A protein surface that mixes acidic side chains with exposed hydrophobic ones sets a binder two chemical tasks. Greasy groups have to be covered, while any carboxylate that loses its water needs a new partner. The site studied here, on the PhnO protein from Runella, was such a surface, made mostly of helix and loop. The binder was an antibody Fv with a heavy chain (HC) and a light chain (LC). All structures and outcomes below came from computational prediction, and none was measured in an experiment.

Target sequence: MPSIFLRRATPPDVTLIYSFLCELEEETFDFEQFNTIYNRNLLNPDCHYFLAFDHDRCVGYASVHAQWLLHHCGKVGEIQEMFVIPDYRSKGIGQLLIQQLFEVAQHENFEILEVTANKKRLDTHRFYERQGLERTHFKFVKKMK

Starting design: VH: QVQLVQSGGGVVQPGRSLKLSCLASGYTFTDYAMNWVKQRPGRGLEWIGRINGNSGKLHYNQDFKDRFTISRDKSKNTLYLQMNSLRPEDTAVYYCARTDMLDLSDWGQGTLVTVSS VL: DIQMTQSPSTLSASVGDRVTITCKASENVHSFLSWYQQKPGKAPKLLIYGASELQTGVPSRFSGSGSGTDFTLTISSLQPDDFATYYCGQNLTLPLTFGQGTKVEVK

Co-folded model of the target and the binder:
């Protein structure tokens, strides 16, 4: 098992995270808008971004955003992204990243930690279920642009 | 170990077609985007286009979009470049290359295409 | 499209020399700039990504610097294996675009 180091993301990490999300979503995002949103979110204490490293190589990324939700009468975290580079998959890095998000949830007193996963990604569904998350809701989407 | 092995080149007359192949091994083929790059003799590099690994979405340089088509066969781990209506200026070495985190990290050995009367 | 301009086009140097190659982008590419090395009859090889990050297996005498529109590749002490053509390339926007190349040759 590689020796993996986790740390919080900082402003210079934007290019690395951009590269991960472009690969994950198979999109070429507008970098200026991406950078603006990222730096705005880094100033928000309810947004948490983590990177995983094997020595100097960044191999993974995870994020959670928290909101105060009336119907939960408390703070709820939503896992926004979870990405491990293909060469490092199935080596326990995803588990390390989500455990870090569980620690955030504990320290920040979240009532619930949630994630939405694409219905076609069955391995992702099994991963989250093994981590103790339960599949309970459908997501309905309307594109506005 | 990532390997990209190219084939399918040769000498063809103007107006003809040619299909280039790039056989990939050493990684999960559909996890990475794949690209074609042209290099004319004594000249620099010119990106032709890419196919995304998971979605199969295509992106083309406008200079090539009308005559060149990128495709793949996932069951054979093979990337293709179909070149139509070939011109003398298409004489070049053509490379396939794998994208890793936005960079062209792994390249095939190149395939020479010569278009002459 | 983002134009990439390298300087010089050809550079004559001796083993041991400090070699500097520059690359200018027509638009801000932030740090989305890579350097490639190509020897005759061979495919390009990625040396530097993210403007300054060494690709695995690349000797530490290679370094990259710059951001925005102006970038530099430096070879601190040229070795016989380093006589080659070098290309910069931006990967912020499609189409990917490359500089015209800098040939480093024996003085």
């Amino acid at each position: 098992m590689p020796s993996i180091f986790l740390r919080r993301a900082t402003p210079p990490d934007v290019t690395l995270i951009y590269s991960f999300l472009c690969e994950l979503e198979e999109e070429t995002f507008d970098f200026e808008q991406f950078n603006t949103i990222y730096n705005r979110n880094l100033l928000n204490p309810d947004c948490h971004y983590f990177l995983a490293f094997d020595h100097d190589r960044c191999v993974g990324y995870a994020s959670v955003h928290a909101q105060w939700l009336l119907h939960h009468c408390g703070k709820v975290g939503e896992i926004q992204e979870m990405f491990v580079i293909p060469d490092y998959r199935s080596k326990g890095i995803g588990q390390l990243l989500i455990q870090q998000l569980f620690e955030v949830a504990q320290h920040e007193n979240f009532e619930i930690l949630e994630v939405t996963a694409n219905k076609k990604r069955l391995d992702t569904h099994r991963f989250y279920e093994r981590q103790g998350l339960e599949r309970t809701h459908f997501k309905f989407v309307k594109k506005m642009k | 170990q990532v390997q990209l092995v190219q084939s399918g080149g040769g000498v063809v007359q103007p107006g003809r077609s040619l299909k280039l192949s790039c056989l990939a091994s050493g990684y999960t083929f559909t996890d990475y985007a794949m690209n074609w790059v042209k290099q004319r003799p004594g000249r620099g590099l010119e990106w032709i286009g890419r196919i995304n690994g998971n979605s199969g979405k295509l992106h083309y340089n406008q200079d090539f979009k009308d005559r060149f088509t990128i495709s793949r066969d996932k069951s054979k781990n093979t990337l293709y470049l179909q070149m139509n209506s070939l011109r003398p200026e298409d004489t070049a070495v053509y490379y396939c290359a794998r994208t890793d985190m936005l960079d062209l990290s792994d390249w095939g050995q190149g395939t020479l295409v010569t278009v002459s009367s | 499209d983002i134009q990439m301009t390298q300087s010089p086009s050809t550079l004559s140097a001796s083993v041991g020399d400090r070699v500097t190659i520059t690359c200018k982008a027509s638009e801000n590419v932030h740090s989305f700039l890579s350097w490639y090395q190509q020897k005759p009859g061979k495919a390009p090889k990625l040396l530097i990504y993210g403007a300054s990050e060494l690709q695995t297996g690349v000797p530490s005498r290679f370094s990259g610097s710059g951001s925005g529109t102006d970038f530099t590749l430096t070879i601190s002490s040229l070795q016989p294996d380093d006589f080659a053509t070098y290309y910069c390339g931006q990967n912020l926007t499609l189409p990917l675009t490359f500089g015209q190349g800098t040939k480093v040759e024996v003085k």

Residues are numbered sequentially along each chain, not by an antibody convention. Binder residues carry HC or LC, and residues without that label belong to the target.

In the starting model, HC Met101 and HC Leu102, in CDR-H3, lay against the target helix bearing Tyr18, Ser19, Phe20 and Glu23. CDR-H2 gathered around Glu26, while HC Asp31 and HC Tyr32 rested on Pro86. LC His30, LC Phe32 and LC Leu92 met Phe31. Each step was made from, and compared with, the parent sequence, meaning the best design up to that point.

The first step paired HC leucine 102 to glycine with LC phenylalanine 32 to tyrosine, and the predicted binding outcome was a large loss. HC Leu102 had packed against Tyr18 and Ser19, and LC Phe32 against Thr15, Tyr18 and Phe31. The variant could not be placed confidently on the target. Glycine removes a hydrophobic side chain and tyrosine adds a hydroxyl that needs a partner, so either edit could have been responsible.

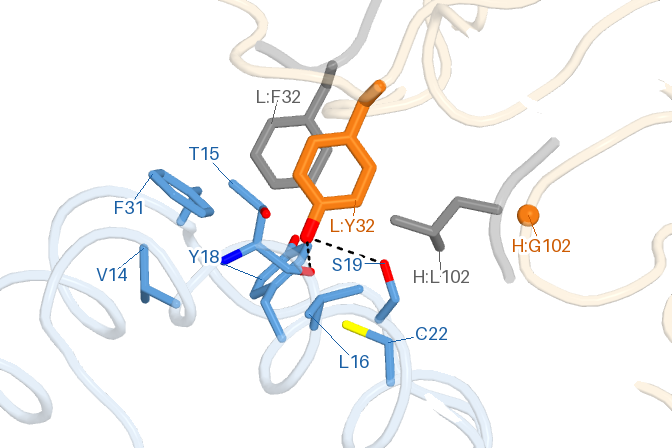
HC leucine 102 to glycine and LC phenylalanine 32 to tyrosine near Tyr18, Ser19 and Phe31, with old side chains gray, new ones orange and target residues blue. These views use one predicted model apiece and draw its polar contacts as dashes; the discussion ignores those that don't recur across predictions.

Next came HC tyrosine 32 to tryptophan, and predicted affinity worsened sharply. The tyrosine had covered Pro86 and hydrogen-bonded to Asp87, whereas the tryptophan variant had no reliable docked structure. The larger indole, which lacks the hydroxyl, may have fitted poorly against this loop.

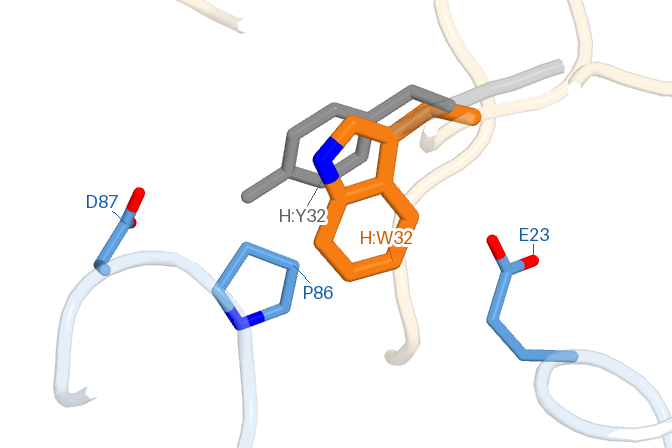
HC tyrosine 32 to tryptophan, with Glu23, Pro86 and Asp87.

With LC leucine 94 to methionine, the complex was predicted to bind about as tightly as that of the parent sequence. Both side chains only grazed Thr28, so there was probably little to gain or lose. The leucine stayed.

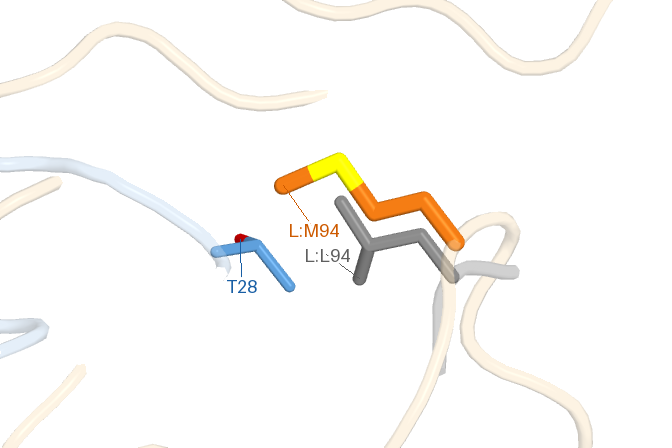
LC leucine 94 to methionine beside Thr28.

Introduced into the binder, HC aspartate 100 to tryptophan left predicted affinity roughly conserved. The aspartate had sat close to Glu23, a like charge. Tryptophan removed that pairing and packed against Arg57 and Ile85, but the hydrogen bonds from HC Asn52 and HC Gly53 to Glu26 disappeared. Gains in one loop may have been offset in another, and the edit was not kept.

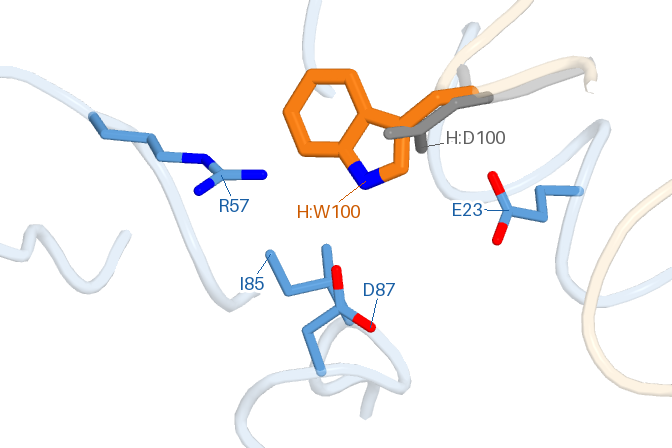
HC aspartate 100 to tryptophan among Glu23, Arg57, Ile85 and Asp87.

The binder bearing both HC leucine 102 to tryptophan and LC phenylalanine 32 to tyrosine was expected to stick far worse than the parent sequence. No trustworthy arrangement replaced the old packing around Tyr18. Tryptophan may have been too bulky, but this step shared its LC tyrosine with the first, and that edit could also have explained both losses.

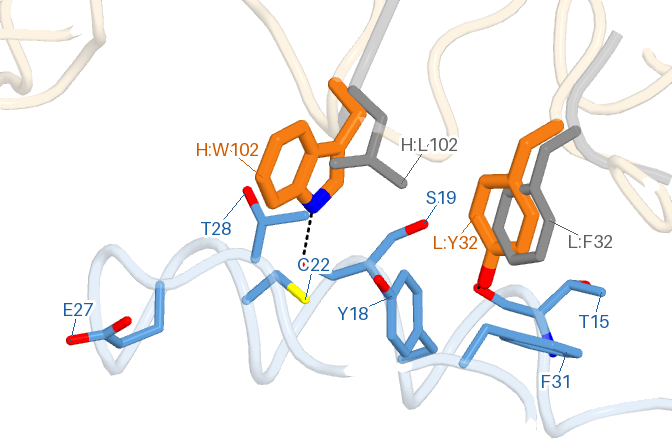
HC leucine 102 to tryptophan and LC phenylalanine 32 to tyrosine, with Thr15, Tyr18, Ser19, Cys22 and Phe31.

For HC aspartate 103 to lysine, the predicted outcome was a gain. Neither residue kept a steady contact with the target, yet HC Leu102 now reached Cys22 and LC Leu92 reached Tyr18. The effect therefore seemed indirect: the loop may have settled differently, or the reversed charge may have suited an acidic site. This variant became the parent sequence.

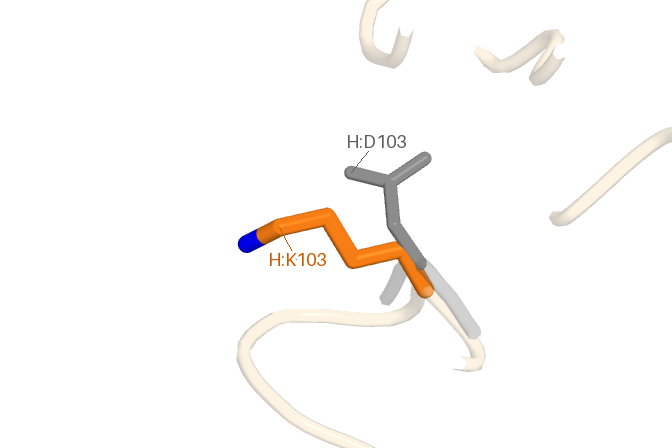
HC aspartate 103 to lysine, with no target residue near enough to be drawn.

After HC asparagine 54 to arginine, modelled affinity was maintained. The backbone hydrogen bond to Glu26 survived, and the arginine added packing on Glu26 and hydrogen bonds to the backbone of Glu23 and Leu24. It also brought positive charge close to Arg89 and Arg121, which may have cancelled the benefit. The parent sequence kept its asparagine.

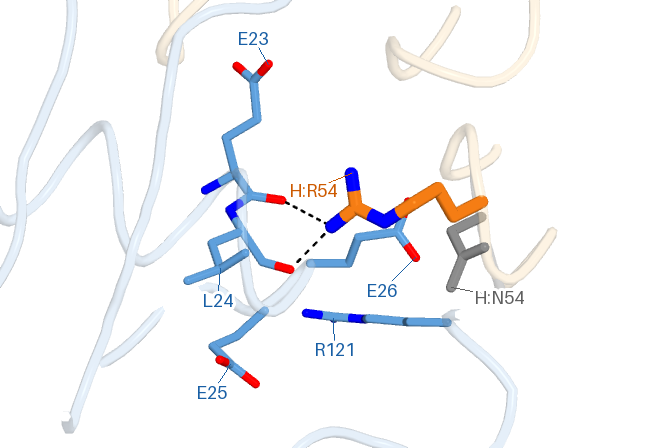
HC asparagine 54 to arginine, with Glu23, Leu24, Glu26 and Arg121.

The complex carrying LC serine 31 to threonine was computed to be about as tight as before. Either residue merely brushed Thr15, so the extra methyl apparently found little to cover. The edit was dropped.

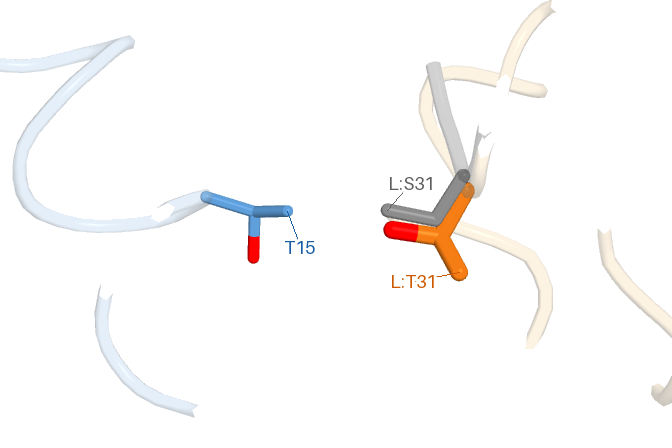
LC serine 31 to threonine beside Thr15.

Introduced together, HC glycine 53 to lysine and HC methionine 101 to lysine severely compromised predicted affinity. The glycine backbone had hydrogen-bonded to Glu26, and the methionine had packed against Ser19, Phe20, Glu23 and Phe83. The variant gave no dependable model of the complex. A long side chain might have crowded CDR-H2, or a charge might have disturbed the methionine's pocket; this step could not separate the two.

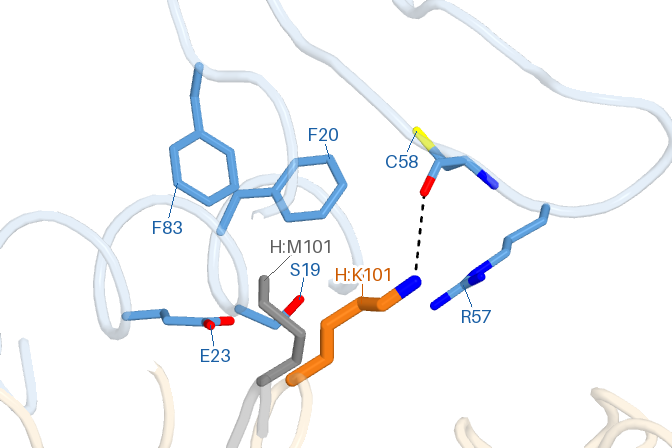
HC methionine 101 to lysine, with Ser19, Phe20, Glu23, Arg57 and Phe83.

The binder with LC histidine 30 to phenylalanine was predicted to stick about as well as the parent sequence. Both rings packed against Phe31, and a hydrogen bond to Glu32 gave way to packing on the same residue. The exchange appeared even, and histidine remained.

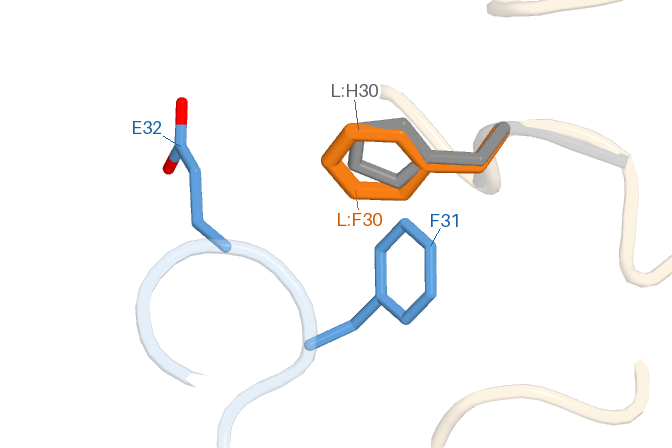
LC histidine 30 to phenylalanine, with Phe31 and Glu32.

For HC methionine 101 to lysine on its own, the computed outcome was a large loss. Lysine retained the contacts with Ser19 and Phe20 and the backbone hydrogen bond to Glu23. However, it lost the packing on Glu23 and Phe83 and placed its charge near Arg57, while HC Leu102 slipped off Cys22. A partly aromatic pocket bordered by arginine probably made a poor home for a cation. This edit was thus sufficient for a large loss, leaving the effect of lysine at HC 53 unknown.

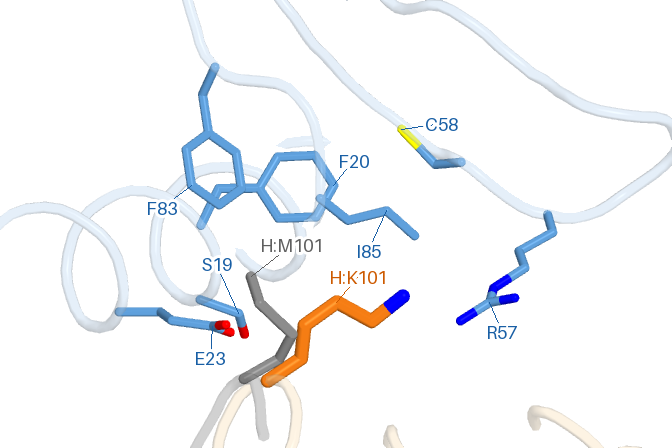
HC methionine 101 to lysine among Ser19, Phe20, Glu23, Arg57, Phe83 and Ile85.

The following step was HC asparagine 52 to glutamine, and predicted affinity improved. Asparagine had packed on Glu26 and hydrogen-bonded to its backbone, whereas the longer glutamine kept only the packing. The contacts did not explain the gain. The edit joined HC Lys103 in the parent sequence.

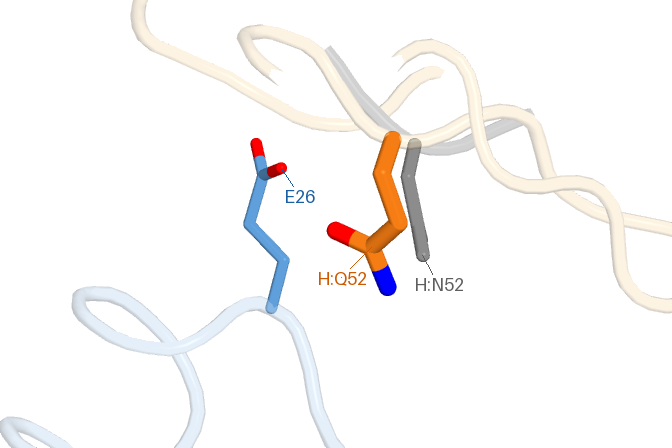
HC asparagine 52 to glutamine beside Glu26.

With HC leucine 102 to tyrosine, the complex was predicted to bind less tightly. Leucine had spanned Tyr18, Ser19 and Cys22, but tyrosine touched only Ser19. A hydrogen bond regained between HC Tyr32 and Asp87 did not make up the difference. The branched aliphatic side chain probably fitted this helix better than a long, flat ring, and it was retained.

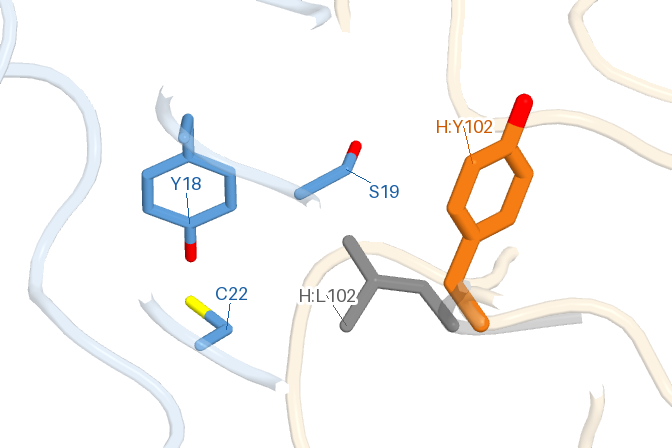
HC leucine 102 to tyrosine, with Tyr18, Ser19 and Cys22.

Introduced as a pair, HC asparagine 54 to arginine and HC methionine 101 to leucine improved the predicted affinity. Arginine kept the backbone bond to Glu26, packed on that residue and hydrogen-bonded to the Leu24 backbone, lying near Arg121 but, this time, not Arg89. Leucine gave up Phe83 while preserving methionine's other contacts, and unlike lysine it brought no charge into the pocket. The arginine alone had been neutral in an earlier parent sequence and the leucine was never tried alone, so the gain could be credited only to the pair. Both edits were carried forward.

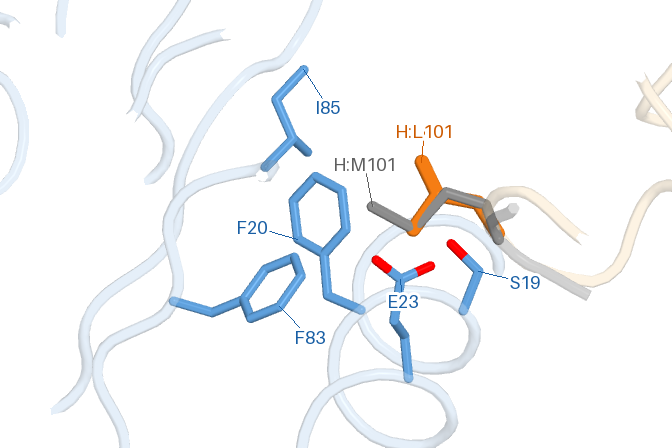
HC methionine 101 to leucine, with Ser19, Phe20, Glu23, Phe83 and Ile85.

The binder bearing LC histidine 30 to tyrosine was expected to stick about as well as the parent sequence. Packing on Phe31 persisted and the hydrogen bond to Glu32 vanished. As with phenylalanine, a ring against Phe31 seemed to be enough, and the edit was not adopted.

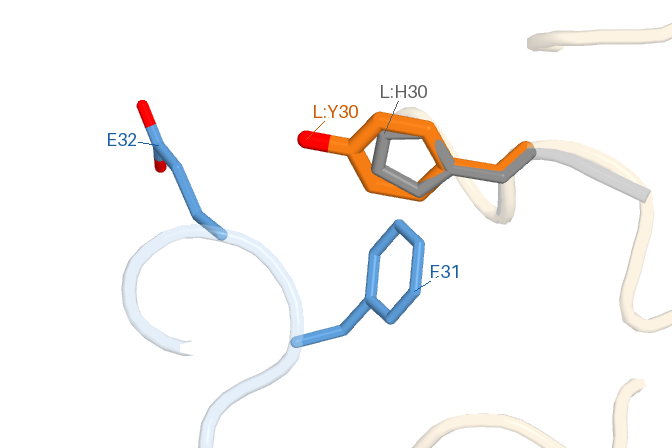
LC histidine 30 to tyrosine, with Phe31 and Glu32.

The best design overall therefore carried HC Gln52, HC Arg54, HC Leu101 and HC Lys103, with an unchanged LC. It was predicted to bind far better than the starting design. Its confidently modelled interface also included salt bridges from HC Asp31 to Arg89 and from HC Lys57 to Glu27.

Final design: VH: QVQLVQSGGGVVQPGRSLKLSCLASGYTFTDYAMNWVKQRPGRGLEWIGRIQGRSGKLHYNQDFKDRFTISRDKSKNTLYLQMNSLRPEDTAVYYCARTDLLKLSDWGQGTLVTVSS VL: DIQMTQSPSTLSASVGDRVTITCKASENVHSFLSWYQQKPGKAPKLLIYGASELQTGVPSRFSGSGSGTDFTLTISSLQPDDFATYYCGQNLTLPLTFGQGTKVEVK

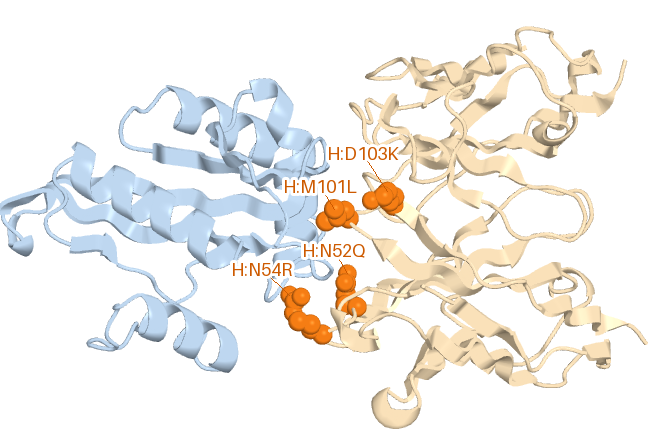
The whole final complex, with the target pale blue, the binder pale orange and side chains that differ from the start as orange spheres.

For this target, the predictions favored uncharged, medium-sized hydrophobic side chains at HC 101 and HC 102, covering the helix from Tyr18 to Glu23. They favored lysine over aspartate at HC 103, and glutamine at HC 52 in a CDR-H2 that hydrogen-bonded to Glu26. Arginine at HC 54 was favored only in company with HC Leu101. Tyrosine at HC 32 covered Pro86, and LC Phe32 and LC Leu92 covered Tyr18 and Phe31, while LC 30 accepted every ring tried.

The predictions argued against lysine at HC 101, tyrosine at HC 102 and tryptophan at HC 32. Glycine or tryptophan at HC 102, tyrosine at LC 32 and lysine at HC 53 remained suspect, having appeared only in pairs that fared badly. Conservative edits at the rim, at LC 31 and LC 94, offered no predicted benefit.